Interviewer: The target is a bacterial glutamate uptake regulatory protein: MRKNGVILRQVALVDPKAVGLGETFFVAVRTSKHDDDWLTAFTEAVIAIPEILEVHRLTGDIDYLLKVQVGATAKFDRIYKNLISRISLYNVTSSLSMETIKSTTALKV

The starting antibody Fv, numbered sequentially along each chain, is: VH: QVQLVETGGGLVQPGGSLRLSCEASEIIISKNEMTWVRQAPGKGLEWVSLIGFLGYKNLSDSLKGRFTVSRDNSKNTMNLEMNSLRAGDTAVYYCARASYDLYGAIDVWGQGTTVTVSS VL: AIQLTQSPSSLSASVGDRVTITCQATHDINSFVNWYQQKPGKAPKLLIYDTSKLHTGVPSRFSGSGFGTTFTFTISSLQPEDIATYFCHQHFQLRQIFGPGTKVEIK

The predicted pose of the binder on its target:
């Protein structure tokens, strides 16, 4: 299974609050730039920031959705500053997750 | 210890070419944003180029078309190809690392290598 | 294009004096200003990043402030080892620009 690429990797699931990382932000990004240079620079910026756990390129009105895991709102502000220091963003909307109702990586196969 | 060491400097005639190399120890060049900065004798610092860890490249507008930045991941080196050299390119050339954690501030500098363009 | 200027271009002060250097940007660069010290014959050394944050191992007599287009670098009590040229620098959206430098000497 793992050798055939069906199983990607094995990891432990950690309670974020237990390690002091209890704040989840979802960041919607719109950009006026979609060329390859911008995309490479954006990709470098998000990969360089370990607090950014997920980045998805979406169809529709929002171009990218980021999932950011931090311990405090002030640390989220630091991550935002890091992004805008490196890449031009058209519009950014951030939302704090007030409650995780469901979260699973298990696939029903 | 984290170190950056530049090589390839020397004396060259106008119109000539040089290739500078930057070798790193205890950092992996292909996992960092790397930059070239130069300083003419008695003058200030001037940014030359950068290369990001996924290969994004940018150069100072005045040097585009004459200089090219690249890296060789197998040798853990960054390179600067300098063509059509002019007297104004005479400088010490520093290899440096910009830190994402420090909002792009340059936290590691090499010793520099001297390029002299003499007619 | 963004340009940085510094004032003064040089200064002389006595040991223990307060020294202030100003950096001006032609456009708003938020807080993304760094300060470097360069001693003769040496590579530059990072002192301050993001306007006011001290890099590891930098003495507390060094400080910075500002926002937008005007930034200030201060040495609260000048020491003999502070003889150097000081540069402001910005790294904004994958472009880097240095100020022209300020030479600091002891009277």
């Amino acid at each position: 299974m793992r050798k055939n690429g069906v199983i990607l990797r094995q990891v432990a699931l950690v309670d974020p609050k237990a390690v002091g990382l209890g704040e989840t932000f979802f960041v919607a990004v719109r950009t006026s730039k979609h060329d390859d240079d911008w995309l490479t620079a954006f990709t470098e910026a998000v990969i360089a920031i370990p607090e950014i756990l997920e980045v998805h390129r979406l169809t529709g009105d929002i171009d990218y959705l980021l999932k950011v895991q931090v311990g405090a709102t002030a640390k989220f502000d630091r991550i935002y500053k890091n992004l805008i220091s490196r890449i031009s963003l058209y519009n950014v909307t951030s939302s704090l997750s007030m409650e995780t109702i469901k979260s699973t990586t298990a696939l029903k196969v | 210890q984290v170190q950056l060491v530049e090589t390839g400097g020397g004396l060259v005639q106008p119109g000539g070419s040089l290739r500078l190399s930057c070798e790193a120890s205890e950092i992996i060049i292909s996992k960092n944003e790397m930059t070239w900065v130069r300083q003419a004798p008695g003058k200030g610092l001037e940014w030359v180029s950068l290369i990001g860890f996924l290969g994004y490249k940018n150069l100072s507008d005045s040097l585009k078309g004459r200089f090219t930045v690249s890296r060789d991941n197998s040798k853990n080196t960054m390179n600067l190809e300098m063509n059509s050299l002019r007297a104004g390119d005479t400088a010490v050339y520093y290899c440096a690392r910009a830190s994402y954690d420090l909002y792009g501030a340059i936290d590691v500098w090499g010793q520099g290598t001297t390029v002299t363009v003499s007619s | 294009a963004i340009q940085l200027t510094q004032s003064p271009s040089s200064l002389s002060a006595s040991v223990g004096d307060r020294v202030t250097i100003t950096c001006q940007a032609t456009h708003d660069i938020n807080s993304f200003v760094n300060w470097y010290q360069q001693k003769p014959g040496k590579a530059p050394k990072l002192l301050i990043y993001d306007t006011s944050k001290l890099h590891t191992g930098v003495p507390s007599r060094f400080s910075g402030s500002g926002f937008g287009t005007t930034f200030t670098f201060t040495i609260s009590s000048l020491q003999p080892e502070d003889i150097a040229t000081y540069f402001c620098h910005q790294h904004f959206q994958l472009r880097q620009i240095f100020g022209p430098g300020t030479k600091v000497e002891i009277k």

Designer: All structures and effects on binding here come from a model, with nothing measured in the lab.

Interviewer: With H: and L: marking the heavy and light chains, and target residues left unprefixed, what happens with arginine in place of both H:Phe53 and H:Tyr56?

Designer: The pair is predicted to be tolerated, with no real gain, so the starting design remains the baseline. Both sit in CDR-H2, against a target helix. H:Arg56 forms a salt bridge with Glu44, but the old rings' packing on Ile47 and Asp37 disappears, as does a backbone hydrogen bond from H:Gly55 to Glu44. The gain and losses may cancel.

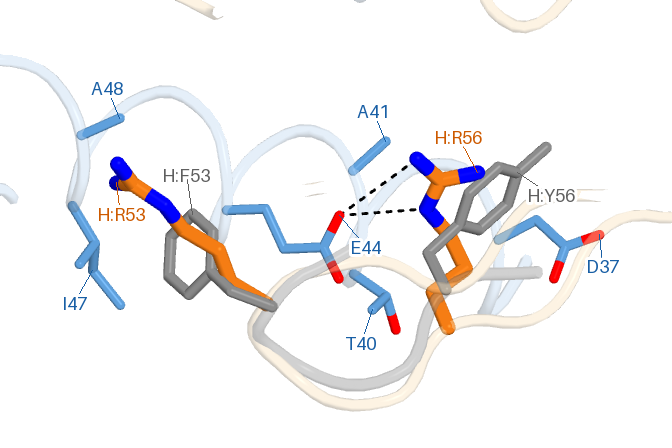
Arginine at H:53 and H:56 near Glu44 and Ile47, with old side chains gray, new ones orange and target residues blue. In every panel, a dashed line is a polar contact in that particular model; the description keeps to bonds found in a majority of the models.

Interviewer: What about leucine in place of H:Tyr100, with tyrosine in place of L:Gln93?

Designer: Predicted binding is much weaker. In the baseline, H:Tyr100 of CDR-H3 rests against Ala48 and Arg86, while L:Gln93 of CDR-L3 pairs backbones with Ser85 and touches Ile87 and Ser88. The mutant has no reliable placement on the target, so I cannot say what replaces these contacts.

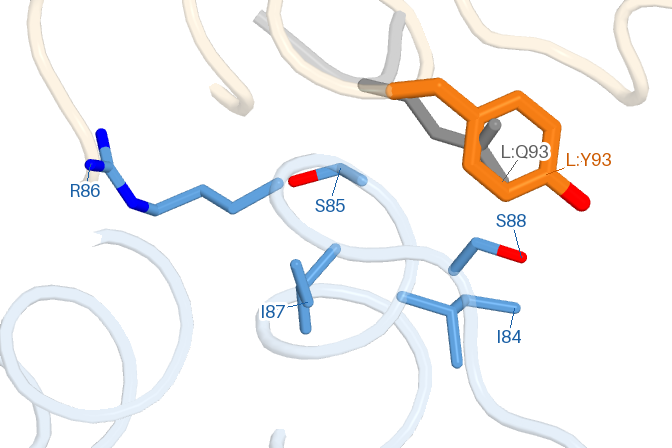
Tyrosine in place of L:Gln93, beside target residues Ile84 to Ser88.

Interviewer: And glutamine in place of both H:Tyr100 and L:Phe32?

Designer: That mutant is far less likely to bind, by the model, and its position is uncertain. L:Phe32 in CDR-L1 lies against Lys81, Ile84 and Ser85. Flexible, polar glutamines may be poor substitutes for the broad packing surfaces of these rings.

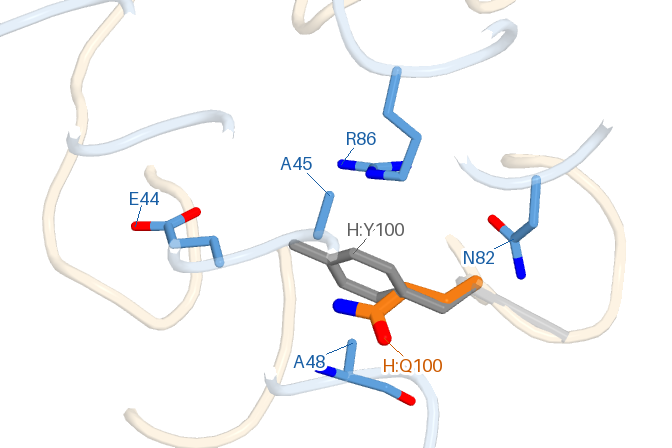
Glutamine in place of H:Tyr100 near Ala48 and Arg86, with the mutant laid onto the baseline pose.

Interviewer: How does serine in place of H:Glu33 fare, with proline in place of L:Phe92?

Designer: It is inferior by the score, and no dependable complex emerges. Serine cannot keep the salt bridge from H:Glu33, in CDR-H1, to Arg86. Proline removes a ring that rests on Ser85 and restricts the CDR-L3 backbone. Either could matter.

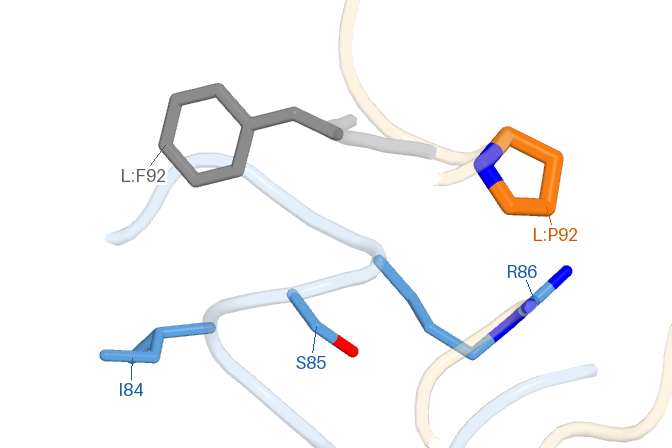
Proline in place of L:Phe92 near Ile84, Ser85 and Arg86, with the mutant laid onto the baseline pose.

Interviewer: Suppose we have leucine in place of H:Phe53 and L:Phe92, and proline in place of H:Tyr103.

Designer: Those mutations are predicted to diminish binding. They remove aromatic packing from H:53 on Glu44, Ile47 and Ala48, from L:92 on Ser85, and from H:103 on Arg78, Lys81 and Asn82. Smaller side chains may leave gaps, though the modelled arrangement is too uncertain to tell.

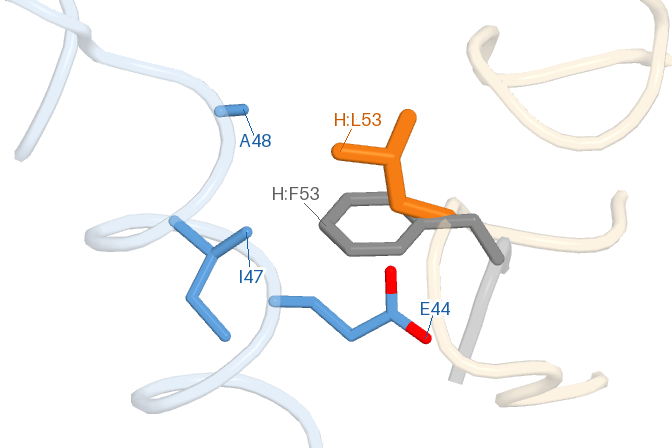
Leucine in place of H:Phe53, near Glu44, Ile47 and Ala48.

Interviewer: What comes of aspartate in place of H:Tyr103 and phenylalanine in place of L:Gln93?

Designer: Predicted binding is weaker. H:Asp103 trades the tyrosine's broad packing for a salt bridge with Arg78. L:Phe93 keeps the backbone bond to Ser85 but leaves Ile87 and Ser88 for Ala41, Glu44 and Arg86. Meanwhile H:Tyr100 loses its contacts with Asn82 and Arg86, so the new charge pairing seems not to repay the disruption.

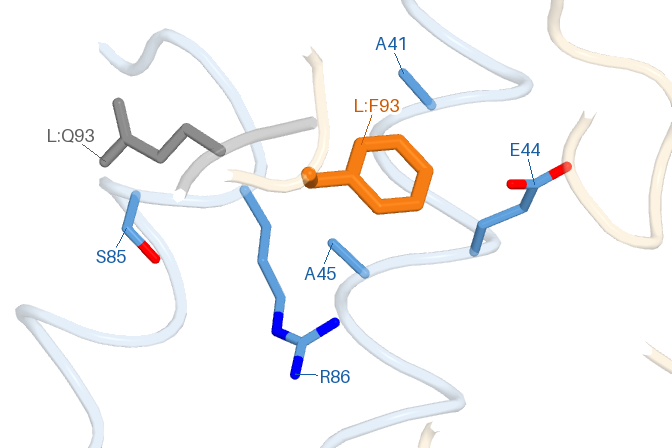
Phenylalanine in place of L:Gln93 near Ala41, Glu44, Ser85 and Arg86, with the old binder laid onto the new pose.

Interviewer: And lysine in place of H:Gly52, with tyrosine in place of L:Asn30?

Designer: The combination is predicted to be severely damaging. The original residues only graze the target, H:Gly52 at Glu44 and L:Asn30 at Ile84. Larger side chains may lack room, but with no trustworthy pose the contacts cannot explain the loss.

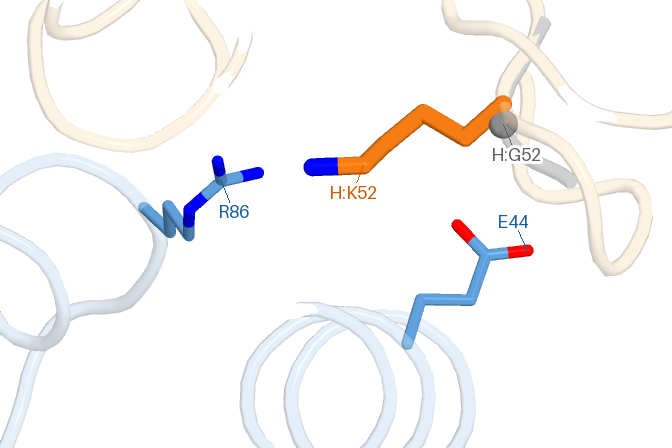
Lysine in place of H:Gly52, near Glu44 and Arg86.

Interviewer: What about phenylalanine in place of H:Leu54, methionine in place of H:Tyr100 and lysine in place of L:Asp50?

Designer: This mutant is far inferior by the score, and the model cannot place it with confidence. It alters the leucine's fit against Thr43 and Glu44 and removes the ring at H:100. It also puts a positive charge in CDR-L2 where L:Asp50 pairs with Lys81, which could turn attraction into repulsion.

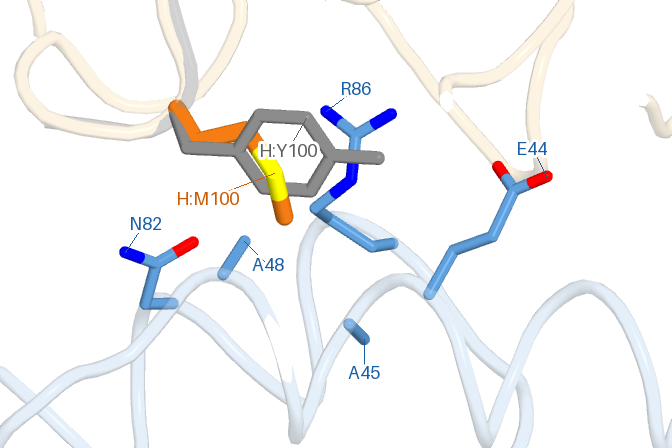
Methionine in place of H:Tyr100 near Ala48 and Arg86, with the mutant laid onto the baseline pose.

Interviewer: How about serine in place of H:Tyr56 and asparagine in place of L:Leu94?

Designer: Together they are predicted to boost binding, and this mutant becomes the baseline. H:Ser56 gives up Asp37 but still touches Thr40 and Ala41, and its hydroxyl adds a hydrogen bond to Glu44. The backbone of H:Phe53 now bonds to Glu44 too. L:Asn94 leaves the leucine's contact with Ala41 and only brushes Arg86. Closer bonding around Glu44 may outweigh some lost CDR-H3 contacts, though neither mutation is tested alone.

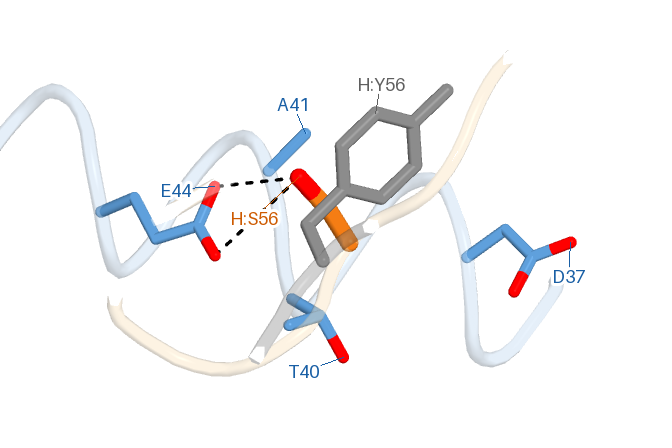
Serine in place of H:Tyr56, near Asp37, Thr40, Ala41 and Glu44.

Interviewer: What happens with tyrosine in place of H:Glu33 and aspartate in place of H:Gly104?

Designer: The mutant is more likely to bind, by the model, so both mutations carry forward. In the baseline it is made from, H:Glu33 no longer has a steady partner, whereas tyrosine packs against Glu44. H:Asp104 forms a salt bridge with Arg86, which the glycine hardly reaches, although H:Tyr100 loses touch with that arginine. The acidic group may simply be better placed in CDR-H3.

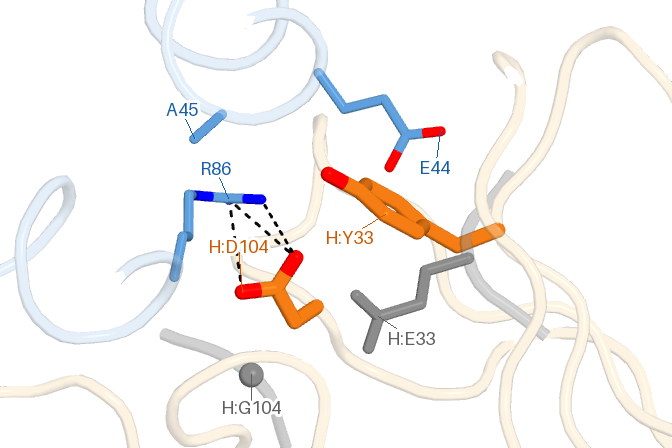
Tyrosine in place of H:Glu33 and aspartate in place of H:Gly104, near Glu44, Ala45 and Arg86.

Interviewer: And serine in place of H:Gly52, isoleucine in place of H:Phe53 and aspartate in place of H:Tyr103?

Designer: Predicted binding is far weaker, with no convincing pose. The mutant loses the rings lying on Ile47 and Arg78, and changes a glycine beside the backbone that holds Glu44. Both mutants carrying H:Asp103 fall behind, hinting that charge cannot replace this tyrosine, although other mutations accompany it each time.

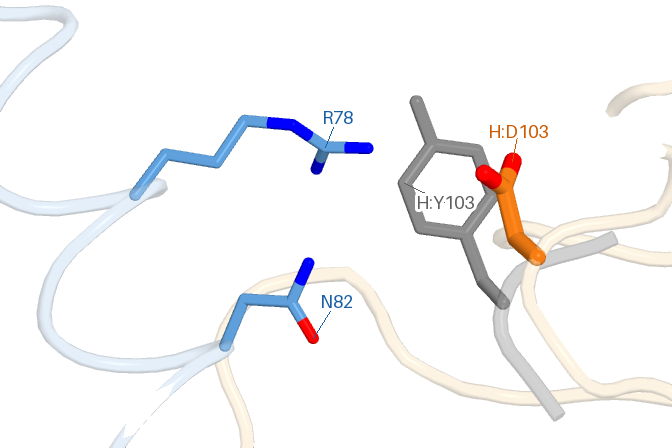
Aspartate in place of H:Tyr103 near Arg78 and Asn82, with the mutant laid onto the baseline pose.

Interviewer: What about phenylalanine in place of H:Leu54 and tryptophan in place of H:Tyr100?

Designer: They are predicted to diminish binding sharply. H:Leu54 fits against Thr43 and Glu44, and H:Tyr100 against Ala48. Both replacements are bulkier and might crowd that helix, but the mutant's placement is too doubtful to show it. Keeping an aromatic residue at H:100 is not enough in this combination.

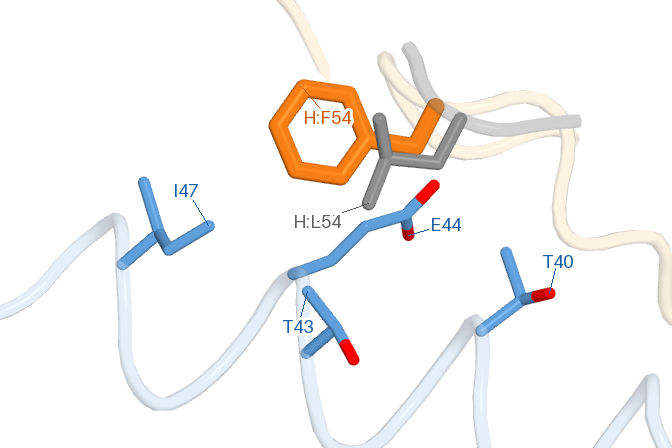
Phenylalanine in place of H:Leu54, near Thr43, Glu44 and Ile47.

Interviewer: How do serine in place of L:Asn30, aspartate in place of L:Ser31 and glutamine in place of L:His91 fare?

Designer: The set is predicted to be advantageous and becomes the new baseline. Both old CDR-L1 residues hydrogen-bond to Arg78, and L:Asn30 also touches Lys81. Now L:Ser30 has no lasting contact, while L:Asp31 makes a salt bridge with Lys81, despite sitting near the similarly charged Asp77. L:Gln91 bonds to the backbone of Ser85, which the histidine only skims. L:Gln93 and L:Asn94 gain backbone bonds to Ile84 and Ser85 respectively, so a better seated CDR-L3 may share the credit.

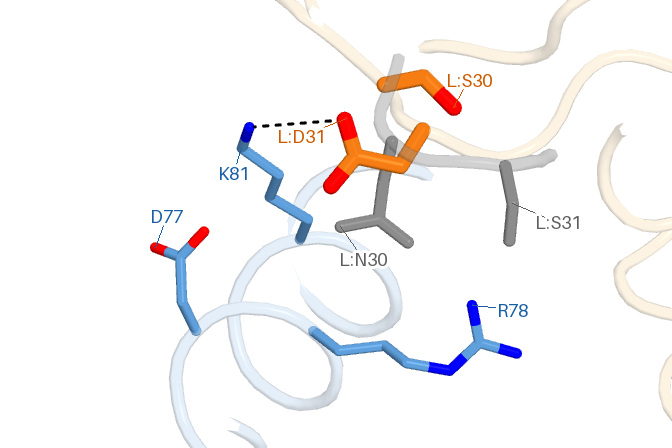
Serine in place of L:Asn30 and aspartate in place of L:Ser31, near Asp77, Arg78 and Lys81.

Interviewer: And serine in place of H:Phe53, with asparagine in place of H:Tyr103?

Designer: By the model, that mutant is much less likely to bind. H:Ser53 keeps the backbone bond to Glu44 but loses the packing on Glu44 and Ile47. H:Asn103 leaves Arg78 and hydrogen-bonds to Asn82 and Arg86. L:Asp31 switches from Lys81 to Arg78, and L:Gln91 releases Ser85. The new polar contacts apparently do not make up for these losses.

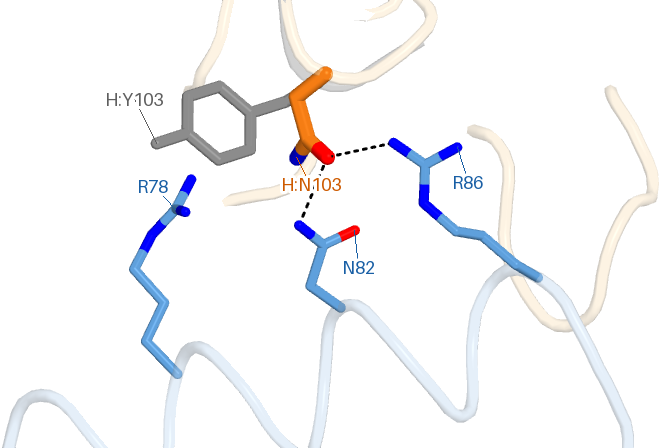
Asparagine in place of H:Tyr103, near Arg78, Asn82 and Arg86.

Interviewer: What follows from arginine in place of H:Gly52 and proline in place of H:Phe53?

Designer: The result is far inferior by the score. H:Arg52 lies against Glu44 without forming a salt bridge. H:Pro53, which has no backbone amide hydrogen to donate, loses the bond to Glu44 and the packing on Ile47. H:Gly55 lets go of Glu44 as well, and the antibody shifts, bringing H:Tyr103 to Pro50 and Glu51. This suggests that the shape of CDR-H2 helps set the whole pose.

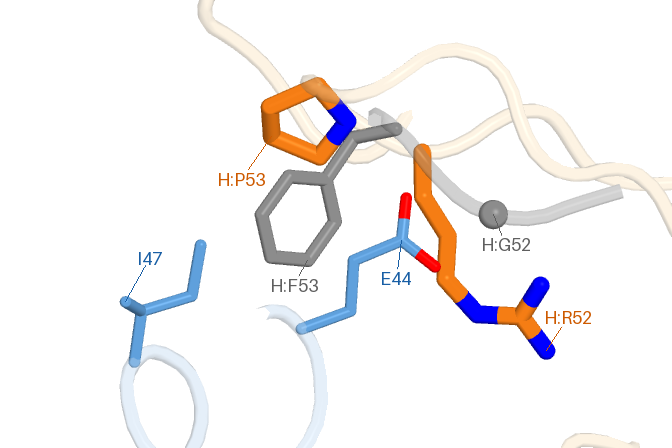
Arginine in place of H:Gly52 and proline in place of H:Phe53, near Glu44 and Ile47.

Interviewer: What about arginine in place of H:Ser56, threonine in place of L:Asp31 and methionine in place of L:Phe92?

Designer: These are predicted to be highly damaging, and the complex is poorly defined. They remove the serine hydroxyl that bonds to Glu44, a charge that pairs with Lys81 and the ring now resting on Ile84. Arginine at H:56 is tolerated in the first mutant, so I would not blame it alone.

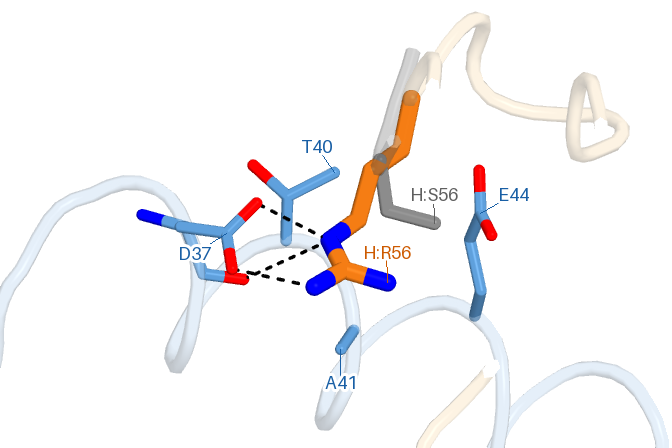
Arginine in place of H:Ser56, near Thr40, Ala41 and Glu44.

Interviewer: And tyrosine in place of both H:Phe53 and L:Asn94?

Designer: Predicted binding is considerably weaker. H:Tyr53 keeps the phenylalanine's contacts and adds hydrogen bonds to the backbone of Glu44 and Ala48, so its contacts do not explain the drop. L:Tyr94 moves to Ala41, abandoning the asparagine's bonds to the backbone of Ser85 and Arg86. That seems the likelier cause, though the pair cannot be separated.

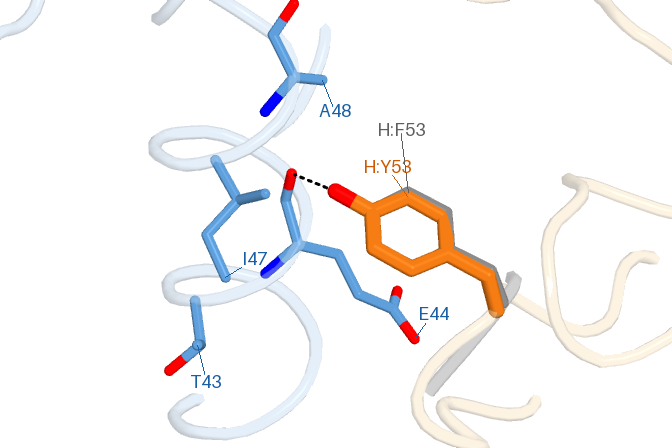
Tyrosine in place of H:Phe53, near Glu44, Ile47 and Ala48.

Interviewer: How does histidine in place of H:Tyr33 do, with proline in place of L:Asn94?

Designer: The pair is predicted to diminish binding greatly. H:His33 still rests on Glu44, but L:Pro94 makes only glancing contact with Ser85 and Arg86, without the asparagine's hydrogen bonds. Elsewhere, L:Asp28 loses its salt bridge with Lys81 and H:Tyr103 its packing on Arg78. Proline may unseat CDR-L3 and disturb the neighboring loops.

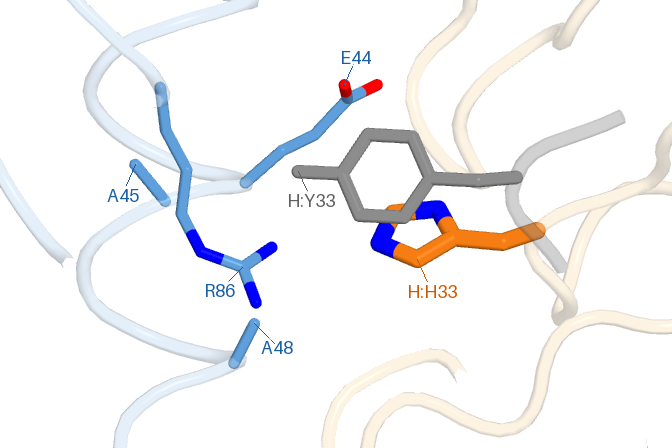
Histidine in place of H:Tyr33, near Glu44, Ala45 and Arg86.

Interviewer: Which design comes out best overall?

Designer: The baseline that carries H:Tyr33, H:Ser56, H:Asp104, L:Ser30, L:Asp31, L:Gln91 and L:Asn94. Its predicted binding is far stronger than the starting design's, and its interface is modelled with confidence. Its sequence is: VH: QVQLVETGGGLVQPGGSLRLSCEASEIIISKNYMTWVRQAPGKGLEWVSLIGFLGSKNLSDSLKGRFTVSRDNSKNTMNLEMNSLRAGDTAVYYCARASYDLYDAIDVWGQGTTVTVSS VL: AIQLTQSPSSLSASVGDRVTITCQATHDISDFVNWYQQKPGKAPKLLIYDTSKLHTGVPSRFSGSGFGTTFTFTISSLQPEDIATYFCHQQFQNRQIFGPGTKVEIK

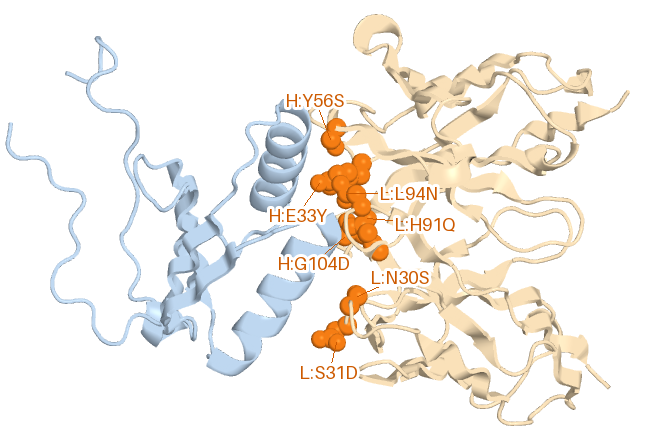
The whole final complex, with the target pale blue, the binder pale orange and side chains that differ from the start as orange spheres.

Interviewer: So what does this target want from a binder?

Designer: The predictions favor holding two helical stretches. On the first, Glu44 is ringed by hydrogen bonds from the backbone of H:53 to H:56 and from a small hydroxyl side chain at H:56. Packing comes from tyrosines at H:33 and H:100, phenylalanine at H:53 and leucine at H:54.

On the second, they favor acidic residues facing the positive charges: H:Asp104 for Arg86, L:Asp28 and L:Asp31 for Lys81, and L:Asp50 for Arg78. Aromatic rings at H:103, L:32 and L:92 cover the surface from Arg78 to Ile84, while the amide residues at L:91, L:93 and L:94 bond to the target's backbone around Ser85, partly through their own backbones.

The predictions disfavor mutants that replace H:Gly52 or H:Tyr100, put proline in the contacting loops, or exchange the rings at H:53 and H:103 for smaller residues. Every mutation here comes with at least one other, so these preferences are inferences from combinations.